Side-chain changes in an antibody Fv against a Rothia HEAT repeat protein

A lone phenylalanine, set among acidic and aliphatic neighbours, was the most distinctive residue of the helical site studied here. The site belonged to a HEAT repeat domain-containing protein from Rothia, and the binder was an antibody Fv. All structures were predicted, and every shift in binding was computed from them rather than measured.

Target sequence: MGEELKRVVAYKLLSADRDTVIDGLMEMVFAVGDVTWVSEQLCEQADSADTGVSSLAITCFGHLAQLHQQVGDTSRIFQLLRDKHRSPVPDIRGAAEDAMEDISVFMGIDLRKK

Starting design: VH: QVQLVQSGAEVKKPGASVKVSCKASGYTFKKYAINWMRQAPGQGLEWMGWIHAEVEHKKYADKFQGRVTFTLDTSISTAYMELSRLRSDDTAVYYCARRSVLEMHLRYWGQGTLVTVSS VL: DVVMTQSPLSLPVTLGQPASISCRSSQSVLEGAIPVFMHWYLQKPGQSPQLLIYKISNRASGVPDRFSGSGSGTDFTLKISRVEAEDVGVYYCMQTNIISATFGQGTKLEIK

Folding the sequences together gives this model.
């Protein structure tokens, strides 16, 4: 059951259709319970050339924090969020800020200053 | 305080189009989806679809596919619903509502917009 | 296509008595690949709908504790332990997921 859902989501994430990719992102965050696996997919999508896709993927780390009180490999994910927070692209910076705020609220970890 | 304020009542003839606005305030507009519903006089609520402001991603209920269009103007935090080729059975109160991110519920509703289609 | 069936459609109740409204989904939420959520709304006369219960059993902020929700699978229930005059209106269940939503037909609650 869980492995079939991961396969369906992975197929959607490979689609050339933007709306199909977005559907996949939302489905995995809500339906796939394996936070580590979801987090790995989000890392890949966070580098998408489509700013709508990449900003949503970054925002989804905040959703993981709220739903599961974890985001996966914290060393990797926190560095990714810090890097995206410095992006020249406003939508990417905003998504990173939103994710960091959610992590602060739901996990008690402040990434913006050490 | 989250608030959704809709445009005023409209009277249309069959075959025309109507565009209803929904202006949001009190929250980060692009973070949430706006849902559209309608309610014919004396009838129940009917879901028409949603649009997500951040990515302009949208879904339409099958019944309205091809006749309804959702758009946004994020600079003024406003969502729009346009329904074309109006018929008399499109007479209804049209509502917008903000969908919560993770619970998928509709806590905040606009006041409704009566659209009357009469020959 | 999910169909939400409410019963009863008309519910006259004596003030102070309990009331119960059923909602049945044509598709089980337990067997779908995509999570499905169940919510309840009240539309008081002349008003927009308002959220009462979200995710089956959670009361929305400001909703009195005389309202409760329960259920699983295809069958869901809204209960009012003691009906008050302000509870008059039409109650809707709604099933939603990340793709779409469906309302029940509504249950009109009236004081006898």
């Amino acid at each position: 059951m869980g492995e079939e859902l991961k396969r369906v989501v992975a197929y959607k994430l490979l689609s050339a259709d933007r709306d199909t990719v977005i559907d996949g992102l939302m489905e995995m965050v809500f339906a796939v319970g394996d936070v580590t696996w979801v987090s790995e997919q989000l890392c890949e999508q966070a580098d998408s050339a489509d700013t709508g896709v990449s900003s949503l993927a970054i925002t989804c780390f905040g959703h993981l924090a709220q739903l599961h009180q974890q985001v996966g490999d914290t060393s990797r994910i926190f560095q990714l969020l810090r890097d995206k927070h410095r992006s020249p692209v406003p939508d990417i910076r905003g998504a990173a800020e939103d994710a960091m705020e959610d992590i602060s609220v739901f996990m008690g970890i402040d990434l913006r200053k050490k | 305080q989250v608030q959704l304020v809709q445009s005023g009542a409209e009277v249309k003839k069959p075959g025309a189009s109507v565009k209803v606005s929904c202006k949001a305030s009190g929250y980060t507009f692009k973070k949430y989806a706006i849902n559209w519903m309608r309610q014919a006089p004396g009838q129940g609520l009917e879901w028409m679809g949603w649009i997500h402001a951040e990515v302009e991603h949208k879904k339409y209920a099958d019944k309205f596919q091809g006749r309804v269009t959702f758009t946004l103007d994020t600079s003024i935090s406003t969502a729009y619903m346009e329904l074309s080729r109006l018929r008399s059975d499109d007479t209804a109160v049209y509502y917008c509502a903000r969908r919560s991110v993770l619970e998928m519920h509709l806590r905040y509703w606009g006041q409704g917009t009566l659209v009357t289609v009469s020959s | 296509d999910v169909v939400m069936t409410q019963s009863p459609l008309s519910l006259p109740v004596t003030l102070g008595q309990p009331a119960s409204i059923s909602c049945r989904s044509s598709q089980s939420v337990l067997e779908g690949a995509i999570p499905v959520f169940m919510h309840w709304y009240l539309q008081k006369p002349g008003q927009s709908p308002q959220l009462l219960i979200y995710k089956i059993s959670n009361r929305a902020s400001g909703v009195p504790d005389r309202f409760s929700g329960s259920g699983s699978g295809t069958d869901f229930t809204l209960k009012i332990s003691r009906v008050e005059a302000e509870d008059v209106g039409v109650y809707y269940c709604m099933q939603t997921n990340i793709i779409s939503a469906t309302f029940g037909q509504g249950t009109k609650l009236e004081i006898k």

Residues were numbered sequentially along each chain, not by an antibody scheme. Each change was made to the working design, meaning the best-scoring one up to that point. At first this was the starting design, which could not be placed on the target with confidence.

Design 1. The light-chain change p.Phe37Glu, in CDR-L1, scored below the working design. It exchanged an aromatic ring for a negatively charged side chain. Neither version had a reliable position on the target, so contacts could not explain the result, and light-chain Phe37 stayed.

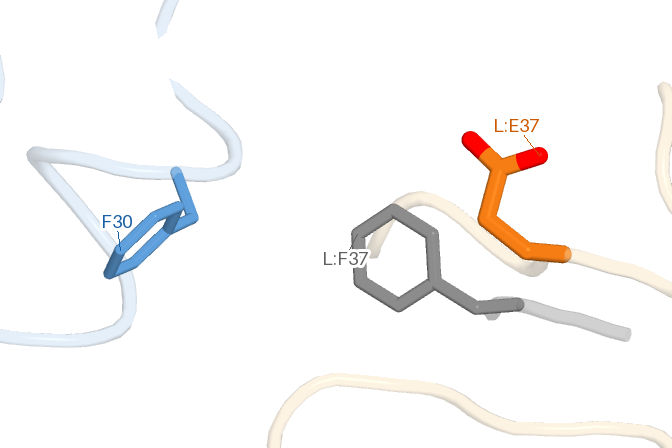
Light-chain p.Phe37Glu is shown near target Phe30, with the old side chain in gray, the new one in orange and the target in blue. In every panel, a dashed line is a polar contact in that particular model; the text counts only contacts that most of the models share.

Design 2. In CDR-H3, heavy-chain p.Glu103Thr was predicted to diminish binding. Threonine shortened the side chain and removed its charge, but the complex was uncertain both before and after, leaving no structural explanation. The starting design remained the working design.

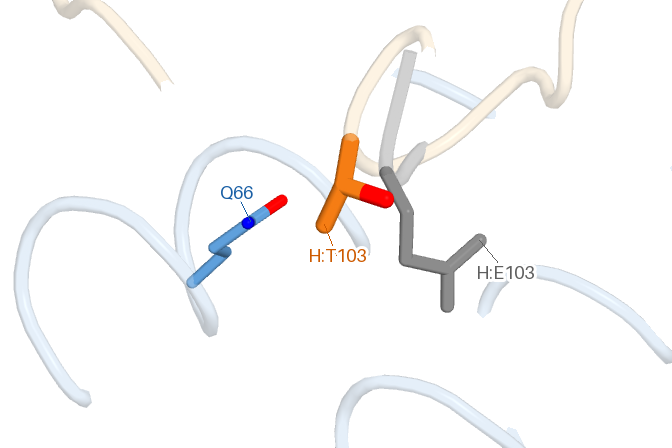
Heavy-chain p.Glu103Thr is shown near target Gln66, with the old binder superimposed on the new pose.

Design 3. Heavy-chain p.Glu54Leu, in CDR-H2, scored far above the working design. With glutamate the Fv had no dependable placement, whereas now it settled with the leucine against target Ser55 and Leu56. A carboxylate is costly to strip of water beside a hydrocarbon side chain, so a nonpolar residue probably suited this patch much better. The change was carried forward.

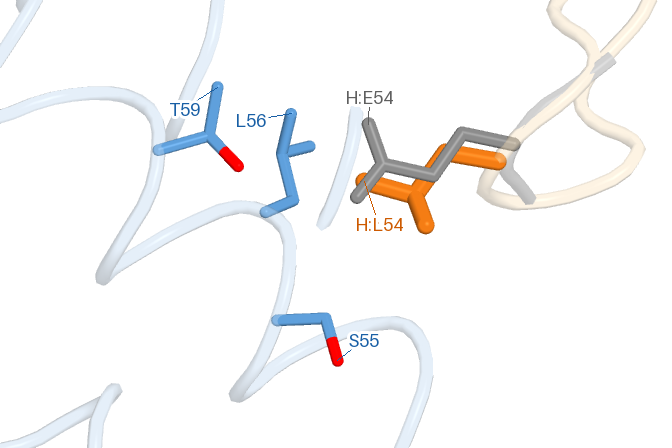
Heavy-chain p.Glu54Leu appears with target Ser55, Leu56 and Thr59.

Design 4. With light-chain p.Gly32Ser in CDR-L1, predicted binding was essentially unchanged. Neither glycine nor serine made a lasting contact with the target, so the added hydroxyl apparently had nothing to engage. The working design kept its glycine.

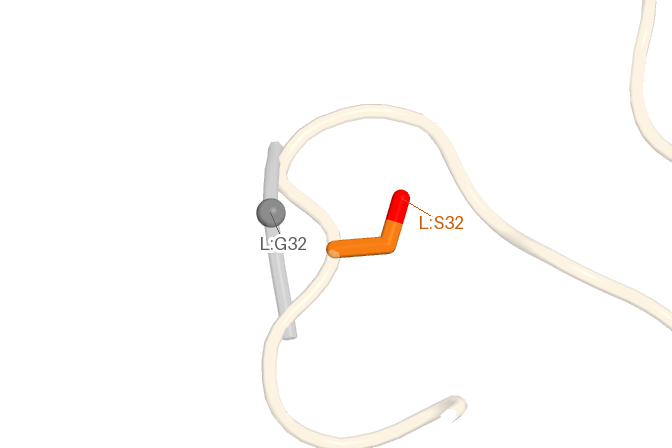
Light-chain p.Gly32Ser is shown with no target residue near enough to draw.

Design 5. Light-chain p.Ala33Ile, at the next position in CDR-L1, scored about level with the working design. Alanine rested against target Leu5, and isoleucine did the same. The extra hydrocarbon found no new partner, and the change was not adopted.

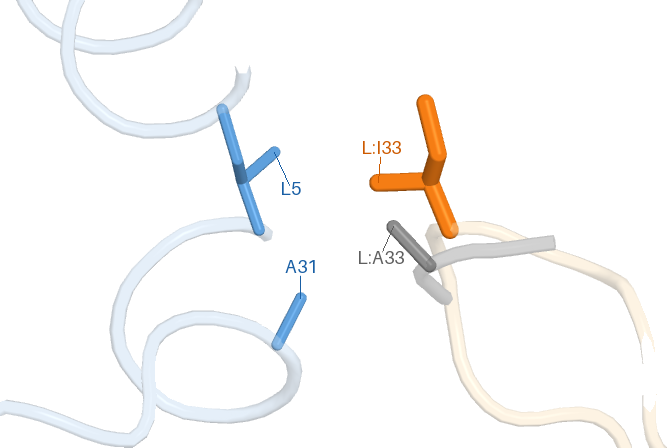
Light-chain p.Ala33Ile is drawn beside target Leu5 and Ala31.

Design 6. The CDR-H1 change, heavy-chain p.Lys30Tyr, was predicted to diminish binding sharply. The lysine had formed a salt bridge with target Asp91, and with tyrosine the Fv could no longer be placed reliably. Tyrosine can donate a hydrogen bond but has no positive charge, which suggested that the charge pair helped to hold the complex in position. The lysine was retained.

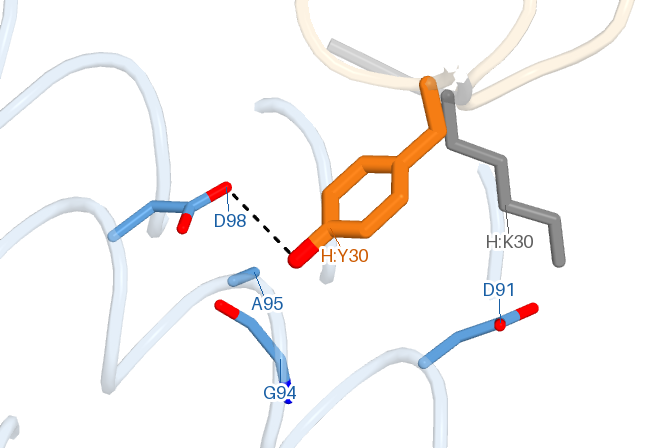
Heavy-chain p.Lys30Tyr is shown with target Asp91, Gly94, Ala95 and Asp98.

Design 7. Heavy-chain p.Lys59Asn, in CDR-H2, scored far below the working design. This lysine had made a salt bridge to target Asp23, and without it the binding arrangement became uncertain. Asparagine, although polar, probably lacked both the reach and the charge to take its place. The change was discarded.

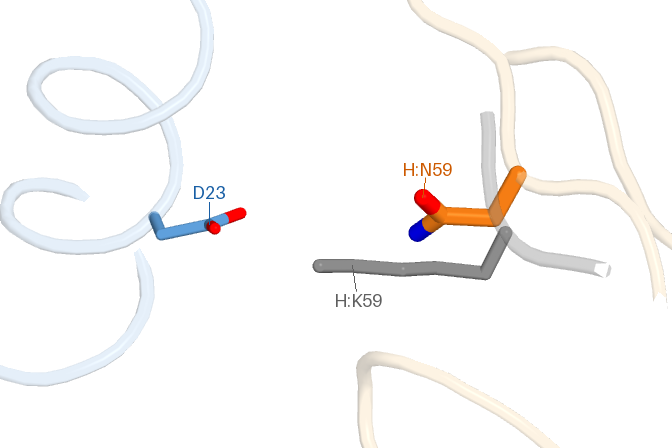
Heavy-chain p.Lys59Asn appears next to target Asp23.

Design 8. Light-chain p.Ala33Pro, in CDR-L1, scored on a par with the working design. Proline lay against target Leu5, just as alanine and isoleucine had. Three differently shaped nonpolar residues thus gave similar results, implying a tolerant position, and alanine stayed.

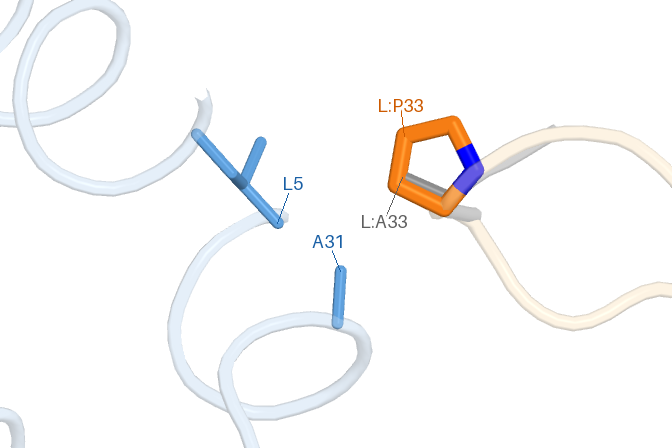
Light-chain p.Ala33Pro is shown with target Leu5 and Ala31.

Design 9. In CDR-L3, light-chain p.Ile98Val was predicted to diminish binding. Isoleucine had spanned target Met26, Glu27 and Phe30, the site's phenylalanine, whereas valine reached only Phe30. In this background, the loss of a single carbon seemed enough to loosen the fit along the helix. Isoleucine was kept.

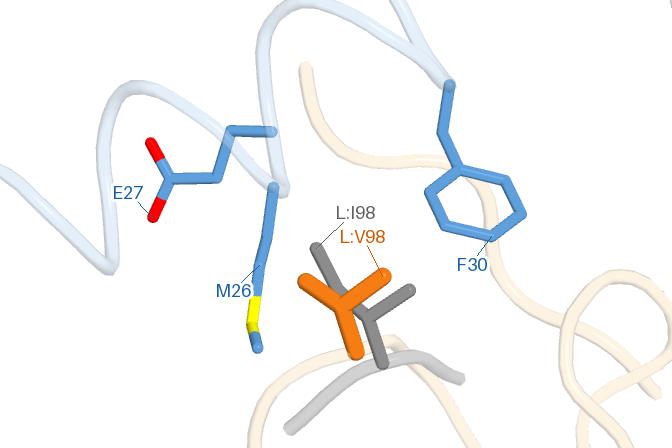
Light-chain p.Ile98Val is drawn with target Met26, Glu27 and Phe30.

Design 10. Light-chain p.Ile99Phe, also in CDR-L3, was predicted to boost binding. Isoleucine had made no consistent contact, but phenylalanine lay against target Asp23, Met26 and Glu27. The longer, flat side chain probably bridged a gap, covering the methionine and the carbon portions of the two acidic residues. This became the working design.

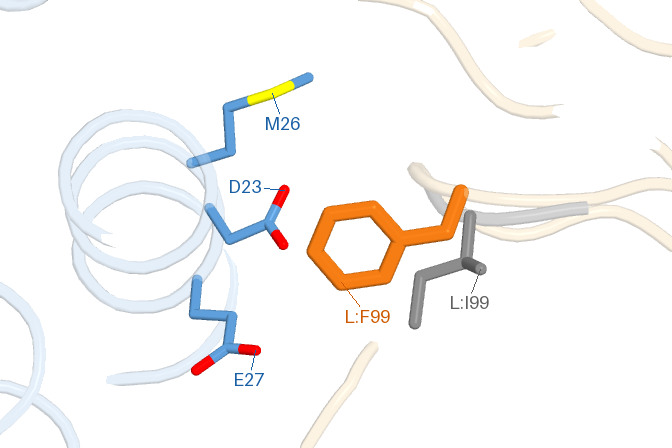
Light-chain p.Ile99Phe appears with target Asp23, Met26 and Glu27.

Design 11. The light-chain change p.Pro35Ser, in CDR-L1, scored below the working design. Proline had nestled against target Phe30 and Ala31, while serine instead made a hydrogen bond to the backbone of Phe30. That bond apparently did not repay the lost nonpolar contact, and the loop may also have missed the rigidity of proline. The change was dropped.

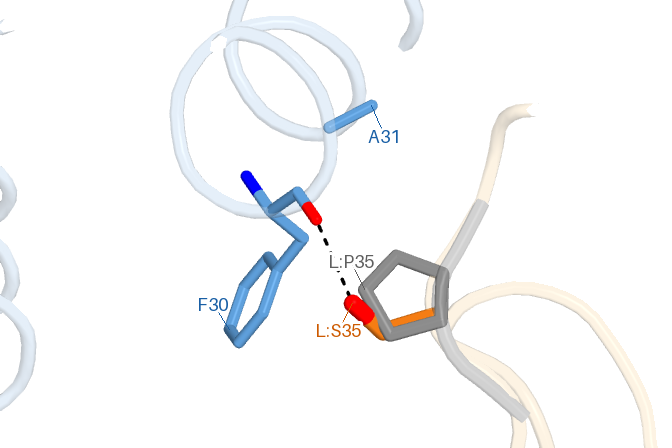
Light-chain p.Pro35Ser is shown beside target Phe30 and Ala31.

Design 12. Heavy-chain p.Lys31Asn, in CDR-H1, was predicted to diminish binding greatly. Lysine had only grazed target Asp98 and Asp102, whereas asparagine formed a hydrogen bond to Asp98. Elsewhere, heavy-chain Val101 gained contact with target His63, and light-chain Phe99 lost contact with target Met26. These shifts did not readily explain so large a drop. One possibility was that the lysine attracted both aspartates without needing close contact, as opposite charges can. It stayed in the working design.

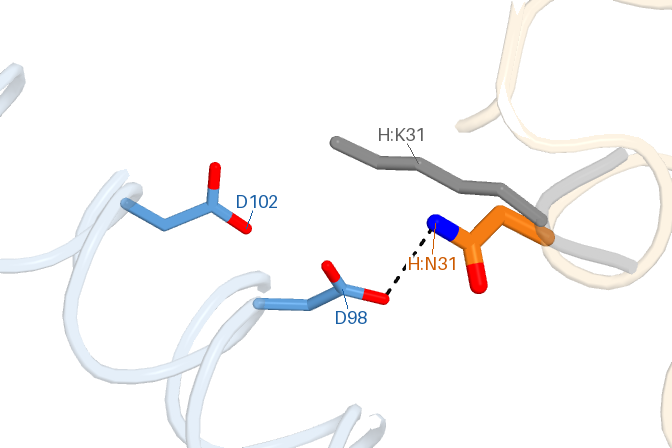
Heavy-chain p.Lys31Asn is drawn with target Asp98 and Asp102.

Design 13. Light-chain p.Ile98Val, now made alongside light-chain Phe99, scored about the same as the working design. This time isoleucine and valine both touched target Met26 and Phe30, so shortening cost no partner. The contrast with design 9 suggested that the neighbouring ring had made the extra carbon less important, an example of how a change can depend on its background. With no gain from valine, isoleucine remained.

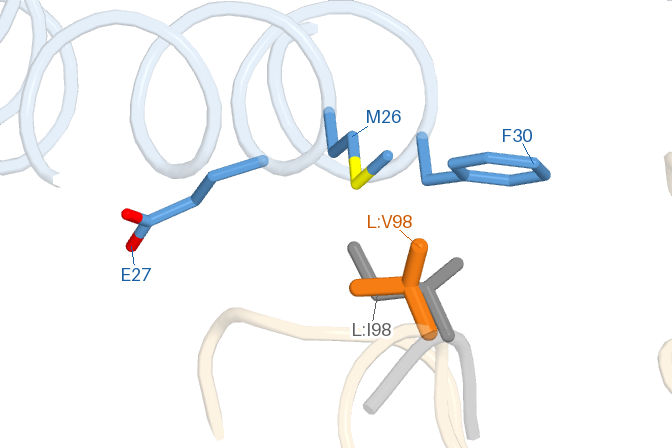
Light-chain p.Ile98Val appears beside target Met26, Glu27 and Phe30.

Design 14. In CDR-H2, heavy-chain p.Leu54Phe scored below the working design. Leucine at this stage contacted target Ser55, and phenylalanine contacted both Ser55 and Leu56, so the contacts alone did not account for the decline. Taken with the glutamate result, it hinted that the position favored a nonpolar side chain of moderate size over a charge or a rigid ring. Leucine was retained.

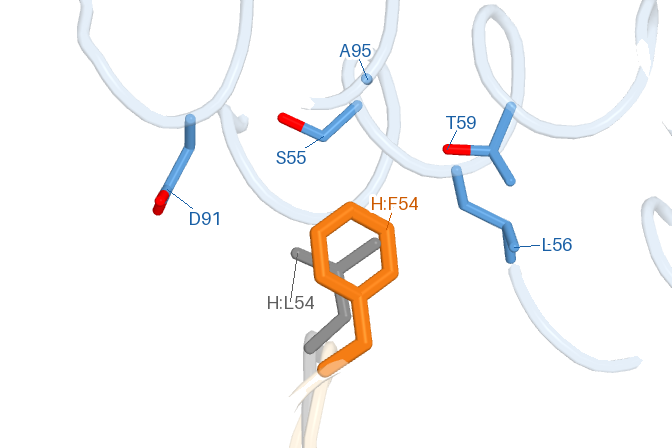
Heavy-chain p.Leu54Phe is shown with target Ser55, Leu56, Thr59, Asp91 and Ala95.

Design 15. Heavy-chain p.Val101Gly, in CDR-H3, was predicted to diminish binding. Valine had just brushed target Phe30 and His63, and glycine made no persistent contact. Light-chain Pro35 also lost its contact with target Ala31, as did light-chain Phe99 with target Met26. The valine may therefore have braced the surrounding loops in a way that flexible glycine could not, and it was kept.

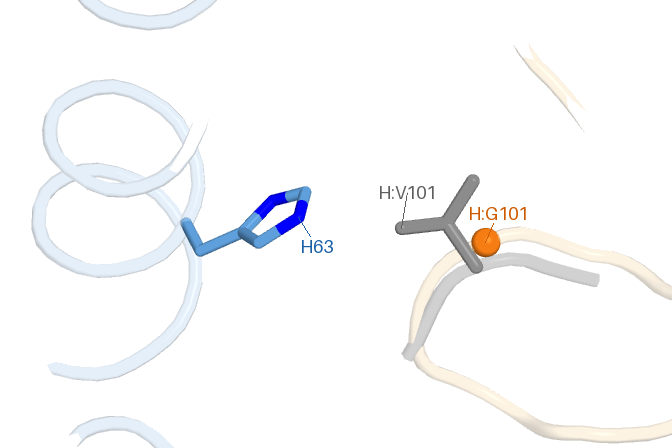
Heavy-chain p.Val101Gly is drawn near target His63.

Design 16. Heavy-chain p.His52Tyr, in CDR-H2, scored above the working design. Histidine had no stable partner on the target, whereas tyrosine pressed against target Leu56. Heavy-chain Leu54 also regained contact with that residue, while light-chain Ala33 parted from target Leu5. The larger ring plausibly completed a nonpolar cluster around target Leu56 that outweighed this loss. The change was carried forward.

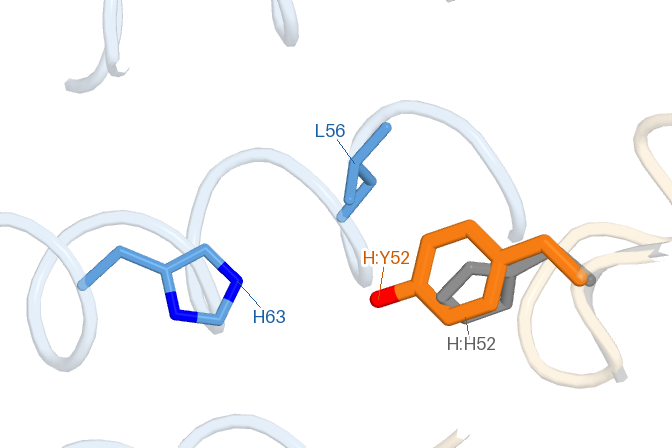
Heavy-chain p.His52Tyr appears with target Leu56 and His63.

Design 16 was the best of the series, combining heavy-chain p.His52Tyr and p.Glu54Leu with light-chain p.Ile99Phe. It scored far above the starting design, and its interface was predicted with confidence.

Final design: VH: QVQLVQSGAEVKKPGASVKVSCKASGYTFKKYAINWMRQAPGQGLEWMGWIYALVEHKKYADKFQGRVTFTLDTSISTAYMELSRLRSDDTAVYYCARRSVLEMHLRYWGQGTLVTVSS VL: DVVMTQSPLSLPVTLGQPASISCRSSQSVLEGAIPVFMHWYLQKPGQSPQLLIYKISNRASGVPDRFSGSGSGTDFTLKISRVEAEDVGVYYCMQTNIFSATFGQGTKLEIK

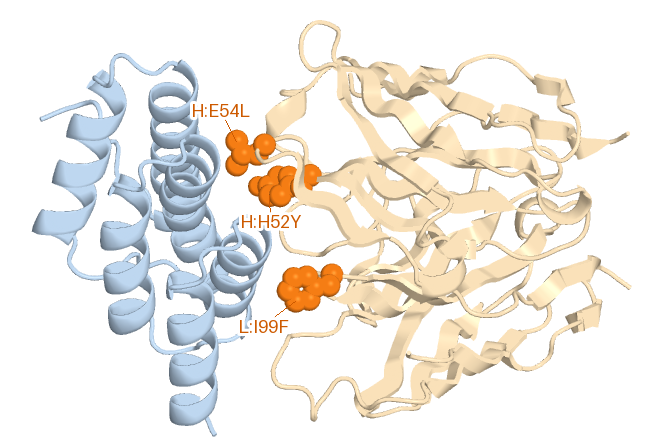
The whole final complex is shown with the target in pale blue, the binder in pale orange and the side chains that differ from the start as orange spheres.

Against this target, the predictions favored nonpolar packing on two patches, supported by positive charges. At target Ser55 and Leu56, they preferred tyrosine at heavy-chain position 52 and leucine at position 54. Around target Met26, Glu27 and Phe30, they preferred proline at light-chain position 35, a branched aliphatic residue at 98 and an aromatic ring at 99, although that ring ended up contacting only target Asp23 and Glu27. The favored charges were heavy-chain Lys30 opposite target Asp91, heavy-chain Lys59 opposite target Asp23, and heavy-chain Lys31 near target Asp98 and Asp102.

Other residues shared the final interface but were never varied, so their preferences remained untested. Heavy-chain Trp50 met target Met26, heavy-chain Leu102 and Met104 met target Phe30, and light-chain Ile34 met target Glu27. Hydrogen bonds joined the backbone of heavy-chain Val55 to target Arg18, and heavy-chain His57 to target Asp19 and Asp23.

The predictions were indifferent to the changes tried at light-chain positions 32 and 33. They disfavored glutamate or phenylalanine at heavy-chain position 54, glycine at heavy-chain 101 and serine at light-chain 35, as well as glutamate at light-chain 37 and threonine at heavy-chain 103, though those last two were judged without a reliable structure. They weighed heavily against each neutral replacement tried for the three lysines facing the target's aspartates.